# An antibody Fv against angiotensin-converting enzyme 2

The target is annotated as angiotensin-converting enzyme 2 from Mesangiospermae.

Target sequence: MGDSSSASYIHLVQHLIEKCLIFHMTKQECMRALSEHANIEPVITSTVWNELEKENKRFFEAYAQSLESKADDQMSEEETRQMIQKMISDSSKDSGD

Starting Fv, numbered sequentially along each chain: VH: QVQLQESGPGLVKPSQTLSLTCSFSGFSLDETFYSLGWIRQPSGKGLEWLAHITLFNRIAYNPSLKSRLTISKDTSKNQVSLKITSVTAADTAVYFCAHIELTRNLRAYWGQGTLVTVSS VL: DIQMTQSTSSLSASVGDRVTITCRASQSVINLLNWYQQKPGKAVKLLIYYASNLQSGVPSRFSGSGSGTDYTLTISSLQQEDFATYFCQQGFSDLFTFGQGTKLEIK

Computed backbone of the complex, before any changes:
């Protein structure tokens, strides 16, 4: 069935969001980066982000506060592209599990 | 202060299951993005990463050992655990737990390690 | 799988020397690289994170540099307590991997 492909896709999106969090990206920045570099519809990214936020409210509250104080720590466009391309490449190799 | 402490059996007989527990304090499991993991070091050898589990419960195992490893997390007890089945003498090592902040800073905190010896 | 290579397994030096230890990744790790110090019977100690940031409490004689695939740890004036084994570690992929280690010994 196609449902296992959908679950795999959602896990990829979650994994990519996790990497965006490492680099202090906002939800909007993450949606834009995944759309631009991974062809992921922003609504899908937003949905997965909202589900993570629902399950991890205290983390996302602290994270939002940390973004306000860390403006100088932005990842470059080239670093963002390399991160996303690496994650996509790793996911295509991970077909056996 | 971030603190991690491993707890293990010291001595395990071949073919048994090795169970390790790491207790941690000094950080909030709910407020930081992290990876909790296990590393081992056989005597006189390098460090071998075994497994980790993230805040969002995504698990990764060392592929060469995957069939024998189980990692789990109990946030209510501030613990992460590792089981290794069917142990042999090759599993004799110092076992460390580690907390890696998954931010740009990538700060890592390690326990002091616990020796596990697999012997008849 | 990202392999980390420390080409020098052992290095002899004297107190006061400047020492450089290198680490090469099999692909870019975009500065997600840590340096650790390990002494016999002691806990593993983080020295440098994100390639070049000095961890709190680590003496300023330690520094890290590099980018992409090539990274270095430098000790500007070696002290007696710096004789130890040094490891690099990448945090870019899910499978965190370590260099083989470079043991720094008294000459």

All structures and binding outcomes here are computed, not measured.

## The heavy-chain loops around target L21, I22 and F59

With heavy T103Y in place, the binder is predicted to match the starting design, our first reference. In CDR-H3, threonine only grazes target I22, whereas tyrosine lies against target Y63 and hydrogen-bonds to H24 and S66. The extra contacts bring no evident benefit, and threonine stays.

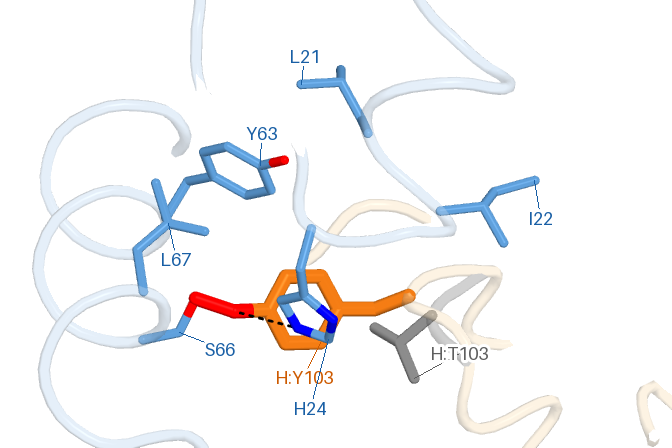
Heavy T103Y near target H24, Y63 and S66, with the old side chain gray, the new one orange and target residues blue. Dashes in these pictures mark polar contacts in a single prediction; only those that persist from model to model count as bonds in the text.

Relative to the reference, heavy F33L with heavy L102I gives a better predicted binder. The smaller CDR-H1 leucine keeps target L21, I22 and F59 but leaves E18. Heavy I102 withdraws from target I22, which heavy E101 now touches. The loops may settle more comfortably, though neither change can be credited alone. This mutant becomes the reference.

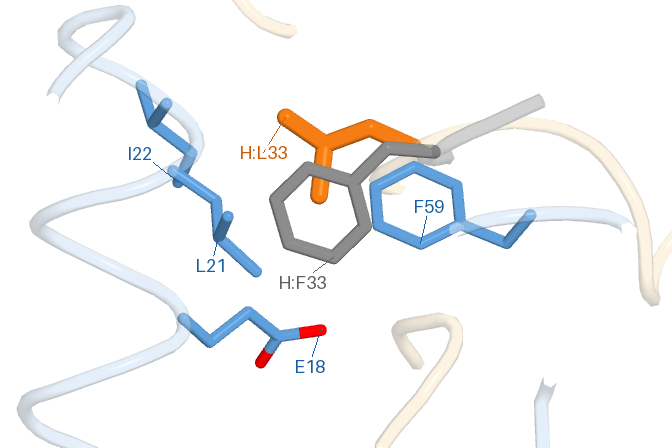
Heavy F33L among target E18, L21, I22 and F59.

If the binder carries heavy T32S, it is expected to bind about as strongly. Both side chains merely brush target F59, so the threonine methyl probably matters little. The reference stands.

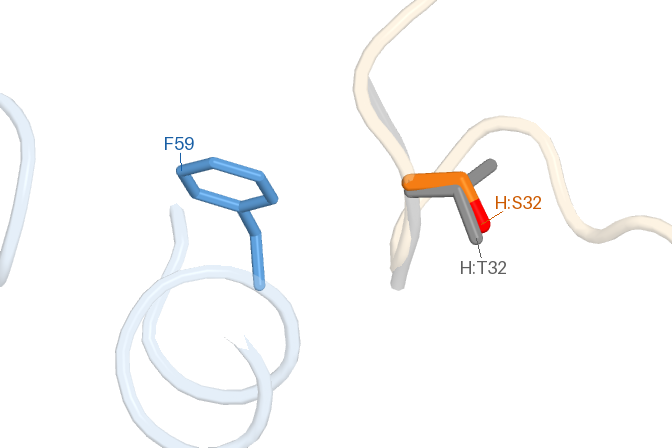
Heavy T32S beside target F59.

Against the reference, the mutant with heavy E31Y and heavy F56L loses on predicted affinity. Tyrosine gives up the glutamate's salt bridge to target R58. In CDR-H2, phenylalanine sits among target E18, L21, L52, N56 and F60; leucine picks up F59 but loses L21, L52 and F60. Either the missing charge pair or the underfilled pocket could be responsible, and neither change is kept.

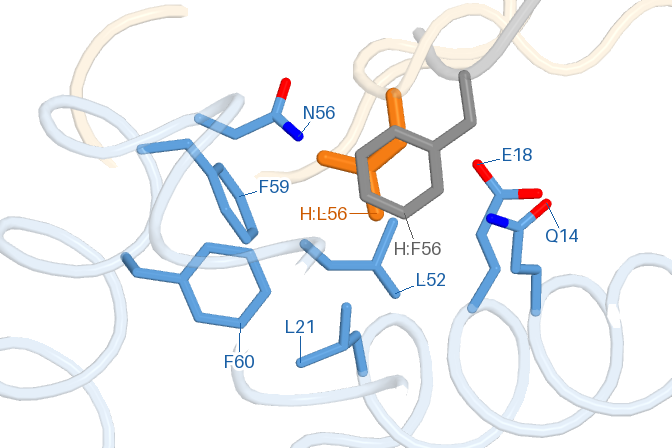
Heavy F56L among target L21, L52, N56, F59 and F60.

Our model suggests that heavy F56G with heavy R104K hinders recognition of the target. Glycine has no side chain to put in that same pocket. In CDR-H3, arginine rests against target D73 and pairs with E79, while the shorter lysine finds no lasting partner. Both losses are plausible causes, and both changes are dropped.

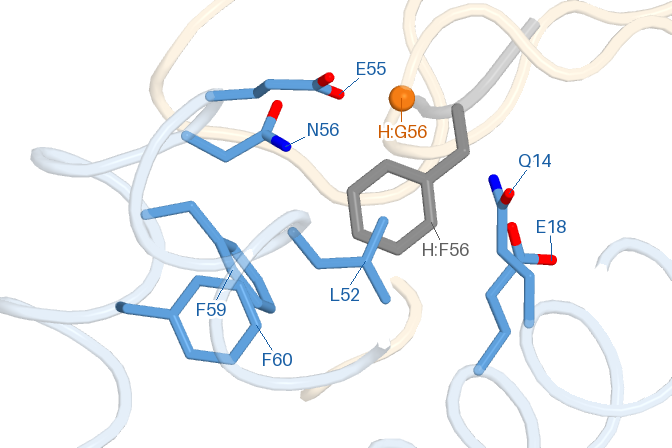
Heavy F56G near target E18, L52, N56 and F60.

## CDR-L1 at target F23, and the heavy-chain flanks

With heavy I102L and light I30F in place, the binder is predicted to outbind the reference. Restoring heavy L102 recovers its contact with target I22. In CDR-L1, phenylalanine keeps the isoleucine's contacts with target Q82 and M83 and also reaches F23, spanning two helices. That aromatic contact may help, but the pose shifts too, so the gain cannot be pinned on one residue. Both changes carry forward.

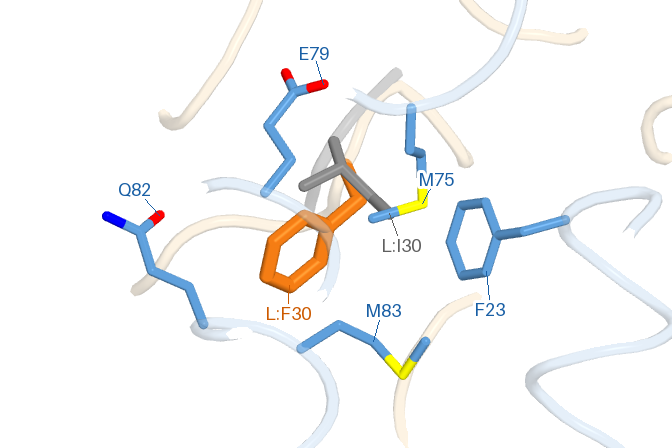
Light I30F near target F23, Q82 and M83, with the old binder laid onto the new pose.

Relative to this new reference, heavy R58L with light L32Q gives a poorer predicted binder. Heavy L58 still lies along target Q14, H15 and E18, but cannot make the arginine's salt bridge to E18. Light Q32 only skims target I22 and F23, where leucine sat snugly. An ionic contact and a hydrophobic one go together, so their costs cannot be separated. The reference is retained.

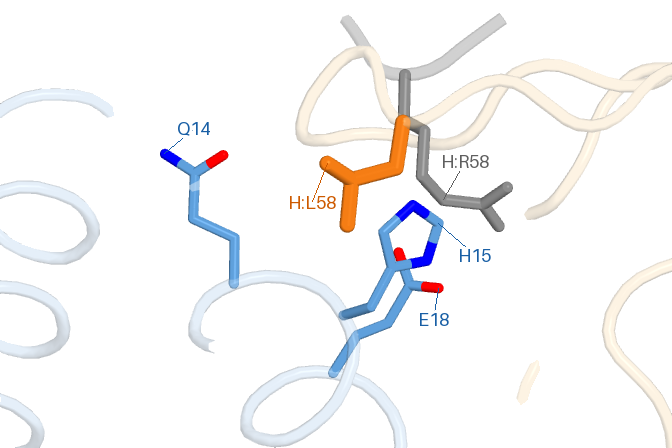
Heavy R58L beside target Q14, H15 and E18.

Against the reference, the mutant with heavy E31G and light F30L loses on computed affinity. Glycine removes the side chain that leaned on target R58. Light L30 keeps target F23 and reaches E79, but lets go of Q82 and M83. A ring may span this gap better, although glycine could also loosen CDR-H1. Neither change is adopted.

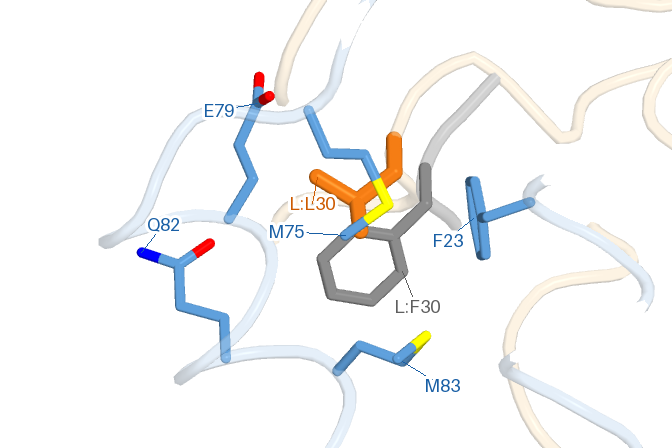
Light F30L near target F23, E79, Q82 and M83.

Our model suggests that heavy T103L hinders recognition of the target. In the current pose, threonine touches target L21, F59 and Y63, and its backbone hydrogen-bonds to H24. Leucine touches H24 and Y63 but loses the rest. Since tyrosine was tolerated in the earlier pose, size alone seems an unlikely cause, and a hydroxyl may suit this site. Threonine stays.

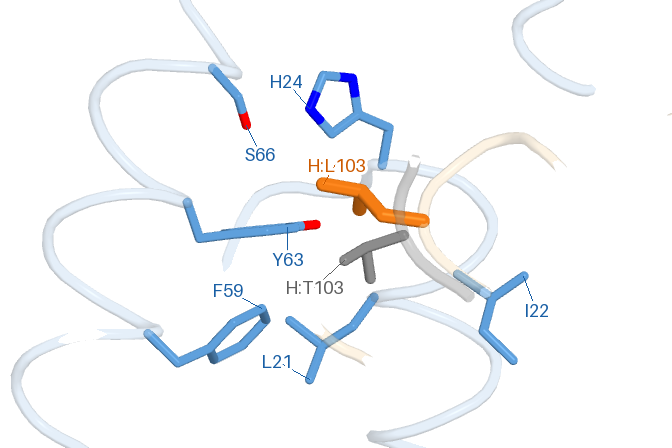
Heavy T103L among target L21, H24, F59 and Y63.

## CDR-L3 around target K19, M83 and D90

With heavy D30M and light F92Y in place, the binder is predicted to underperform the reference. Methionine preserves the main-chain hydrogen bond to target F59 and the contact with R58, but not the salt bridge. Light Y92 leaves target F23 and hydrogen-bonds to the backbone of M83 and M87. Heavy F56 and T103 also lose touch with target F59, so the cost may be spread across the interface. Both changes are set aside.

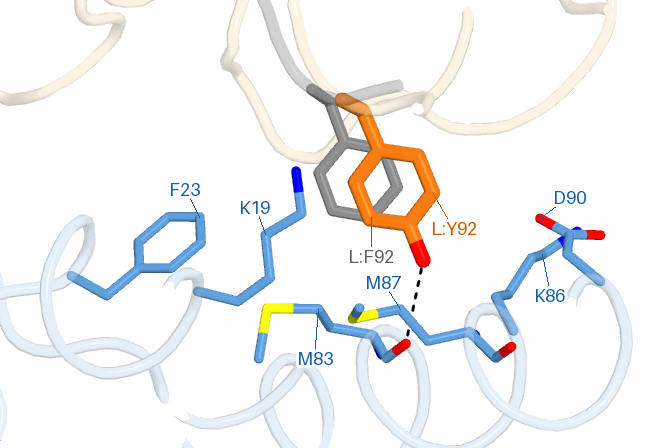
Light F92Y near target K19, F23, M83 and M87.

Relative to the reference, light G91L makes the Fv a better predicted binder. Glycine has no consistent target contact, and leucine only grazes target K19. Light F30 gains target K86, while a few contacts elsewhere disappear. The contacts do not explain the gain; leucine might stiffen or support CDR-L3. This mutant becomes the reference.

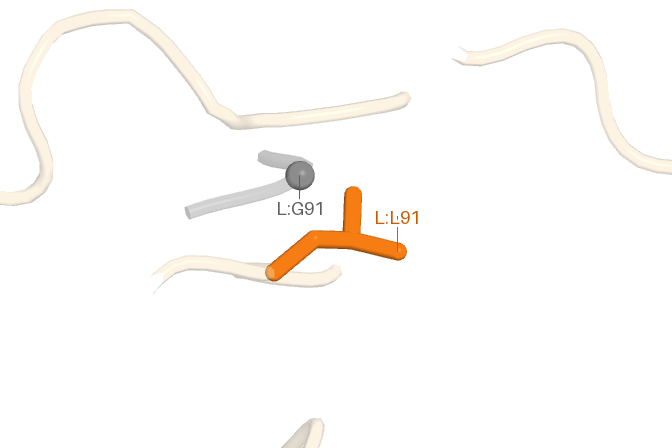
Light G91L, with no target residue close enough to be drawn.

If the binder carries heavy I59L and light S93K, it is expected to bind about as strongly. Lysine turns the serine's glancing contact with target D90 into a salt bridge, while heavy position 59 loses its backbone hydrogen bond to target H11. The effects may cancel, or both may be small. The reference stands.

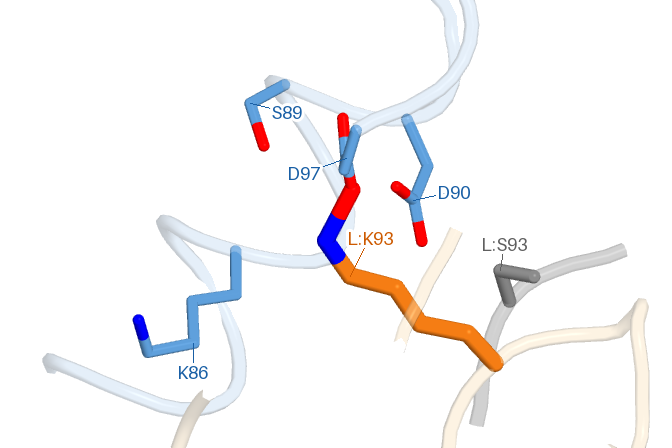
Light S93K near target K86, S89 and D90.

## The rim at target N56, R58 and F59

Against the reference, the mutant with heavy D30E and light L32D roughly ties on predicted affinity. Heavy E30 reproduces the aspartate's interactions with target R58 and F59. Light D32 trades packing against target K19 and F23 for a salt bridge to K19, perhaps an even exchange. Neither change is carried forward.

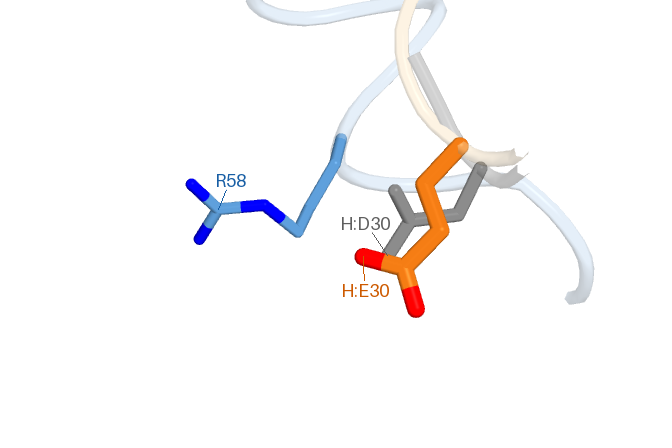
Heavy D30E beside target R58.

Our model suggests that heavy D30W has little effect on recognition of the target. Tryptophan loses the salt bridge, yet still lies against target R58 and keeps the main-chain bond to F59. The charge therefore looks dispensable, which casts some suspicion on light F92Y in its earlier pairing with heavy D30M. Aspartate stays.

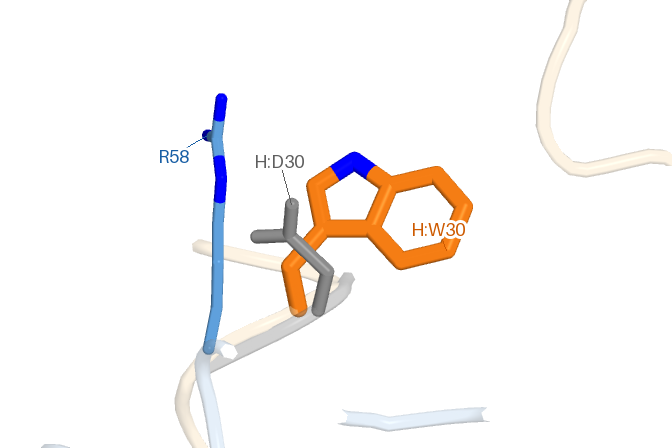
Heavy D30W beside target R58.

With heavy L55E and light D94E in place, the binder is predicted to fall far below the reference. Heavy L55 covers target N56 and F59, whereas glutamate hardly reaches them. Light E94 touches target H15 just as aspartate did. Putting a charge beside the aromatic F59 is the likelier cause, though neither change is tested alone. Both are dropped.

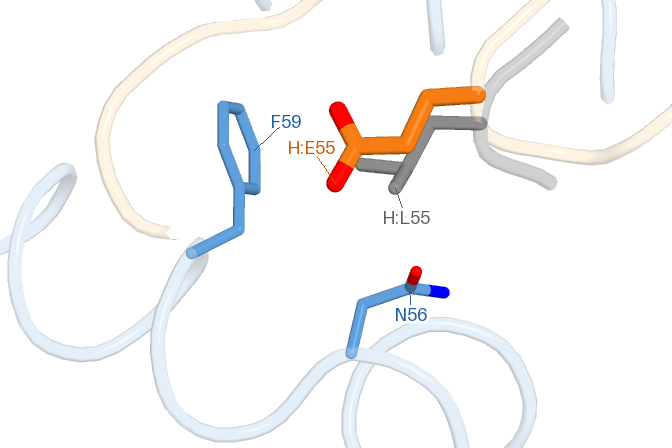
Heavy L55E beside target N56 and F59.

## The interface as a whole

The best design carries heavy F33L, light I30F and light G91L. It is predicted to bind far better than the start, with a confidently modelled interface.

Its sequence: VH: QVQLQESGPGLVKPSQTLSLTCSFSGFSLDETLYSLGWIRQPSGKGLEWLAHITLFNRIAYNPSLKSRLTISKDTSKNQVSLKITSVTAADTAVYFCAHIELTRNLRAYWGQGTLVTVSS VL: DIQMTQSTSSLSASVGDRVTITCRASQSVFNLLNWYQQKPGKAVKLLIYYASNLQSGVPSRFSGSGSGTDYTLTISSLQQEDFATYFCQQLFSDLFTFGQGTKLEIK

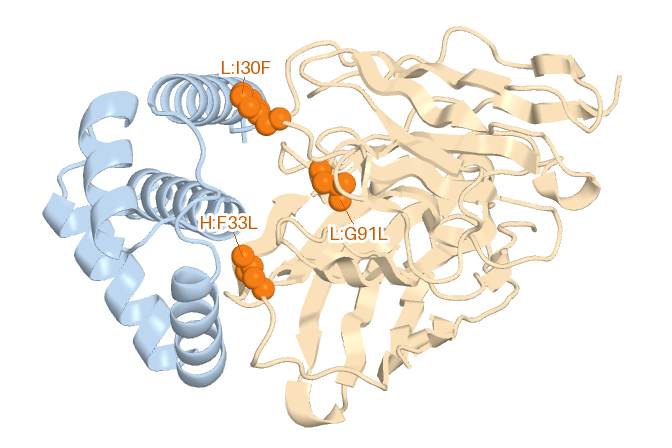
The whole complex, with the target pale blue, the binder pale orange and side chains that differ from the start as orange spheres.

The predictions favor hydrophobic cover over target L21, I22, F23 and F59. On the heavy chain, that means an aromatic ring at 56 reaching target L52 and F60, with leucines at 33, 55 and 102 nearby. On the light chain, it means phenylalanines at 30 and 92 against target M83 and K86, and leucine at 91, the only change that improves predicted binding when tested alone.

Around this core, the favored design pairs heavy E31 with target R58 and heavy R58 with target E18, and keeps heavy R104 near target D73, though the evidence for each comes from double changes. Heavy 30, which bonds through its backbone, tolerates glutamate or tryptophan, and extra polar contacts from heavy Y103 or light K93 bring no clear gain. The predictions argue against shrinking heavy F56 or light F30, against leucine at heavy 103, and most strongly against the pair of changes that puts a negative charge at heavy 55.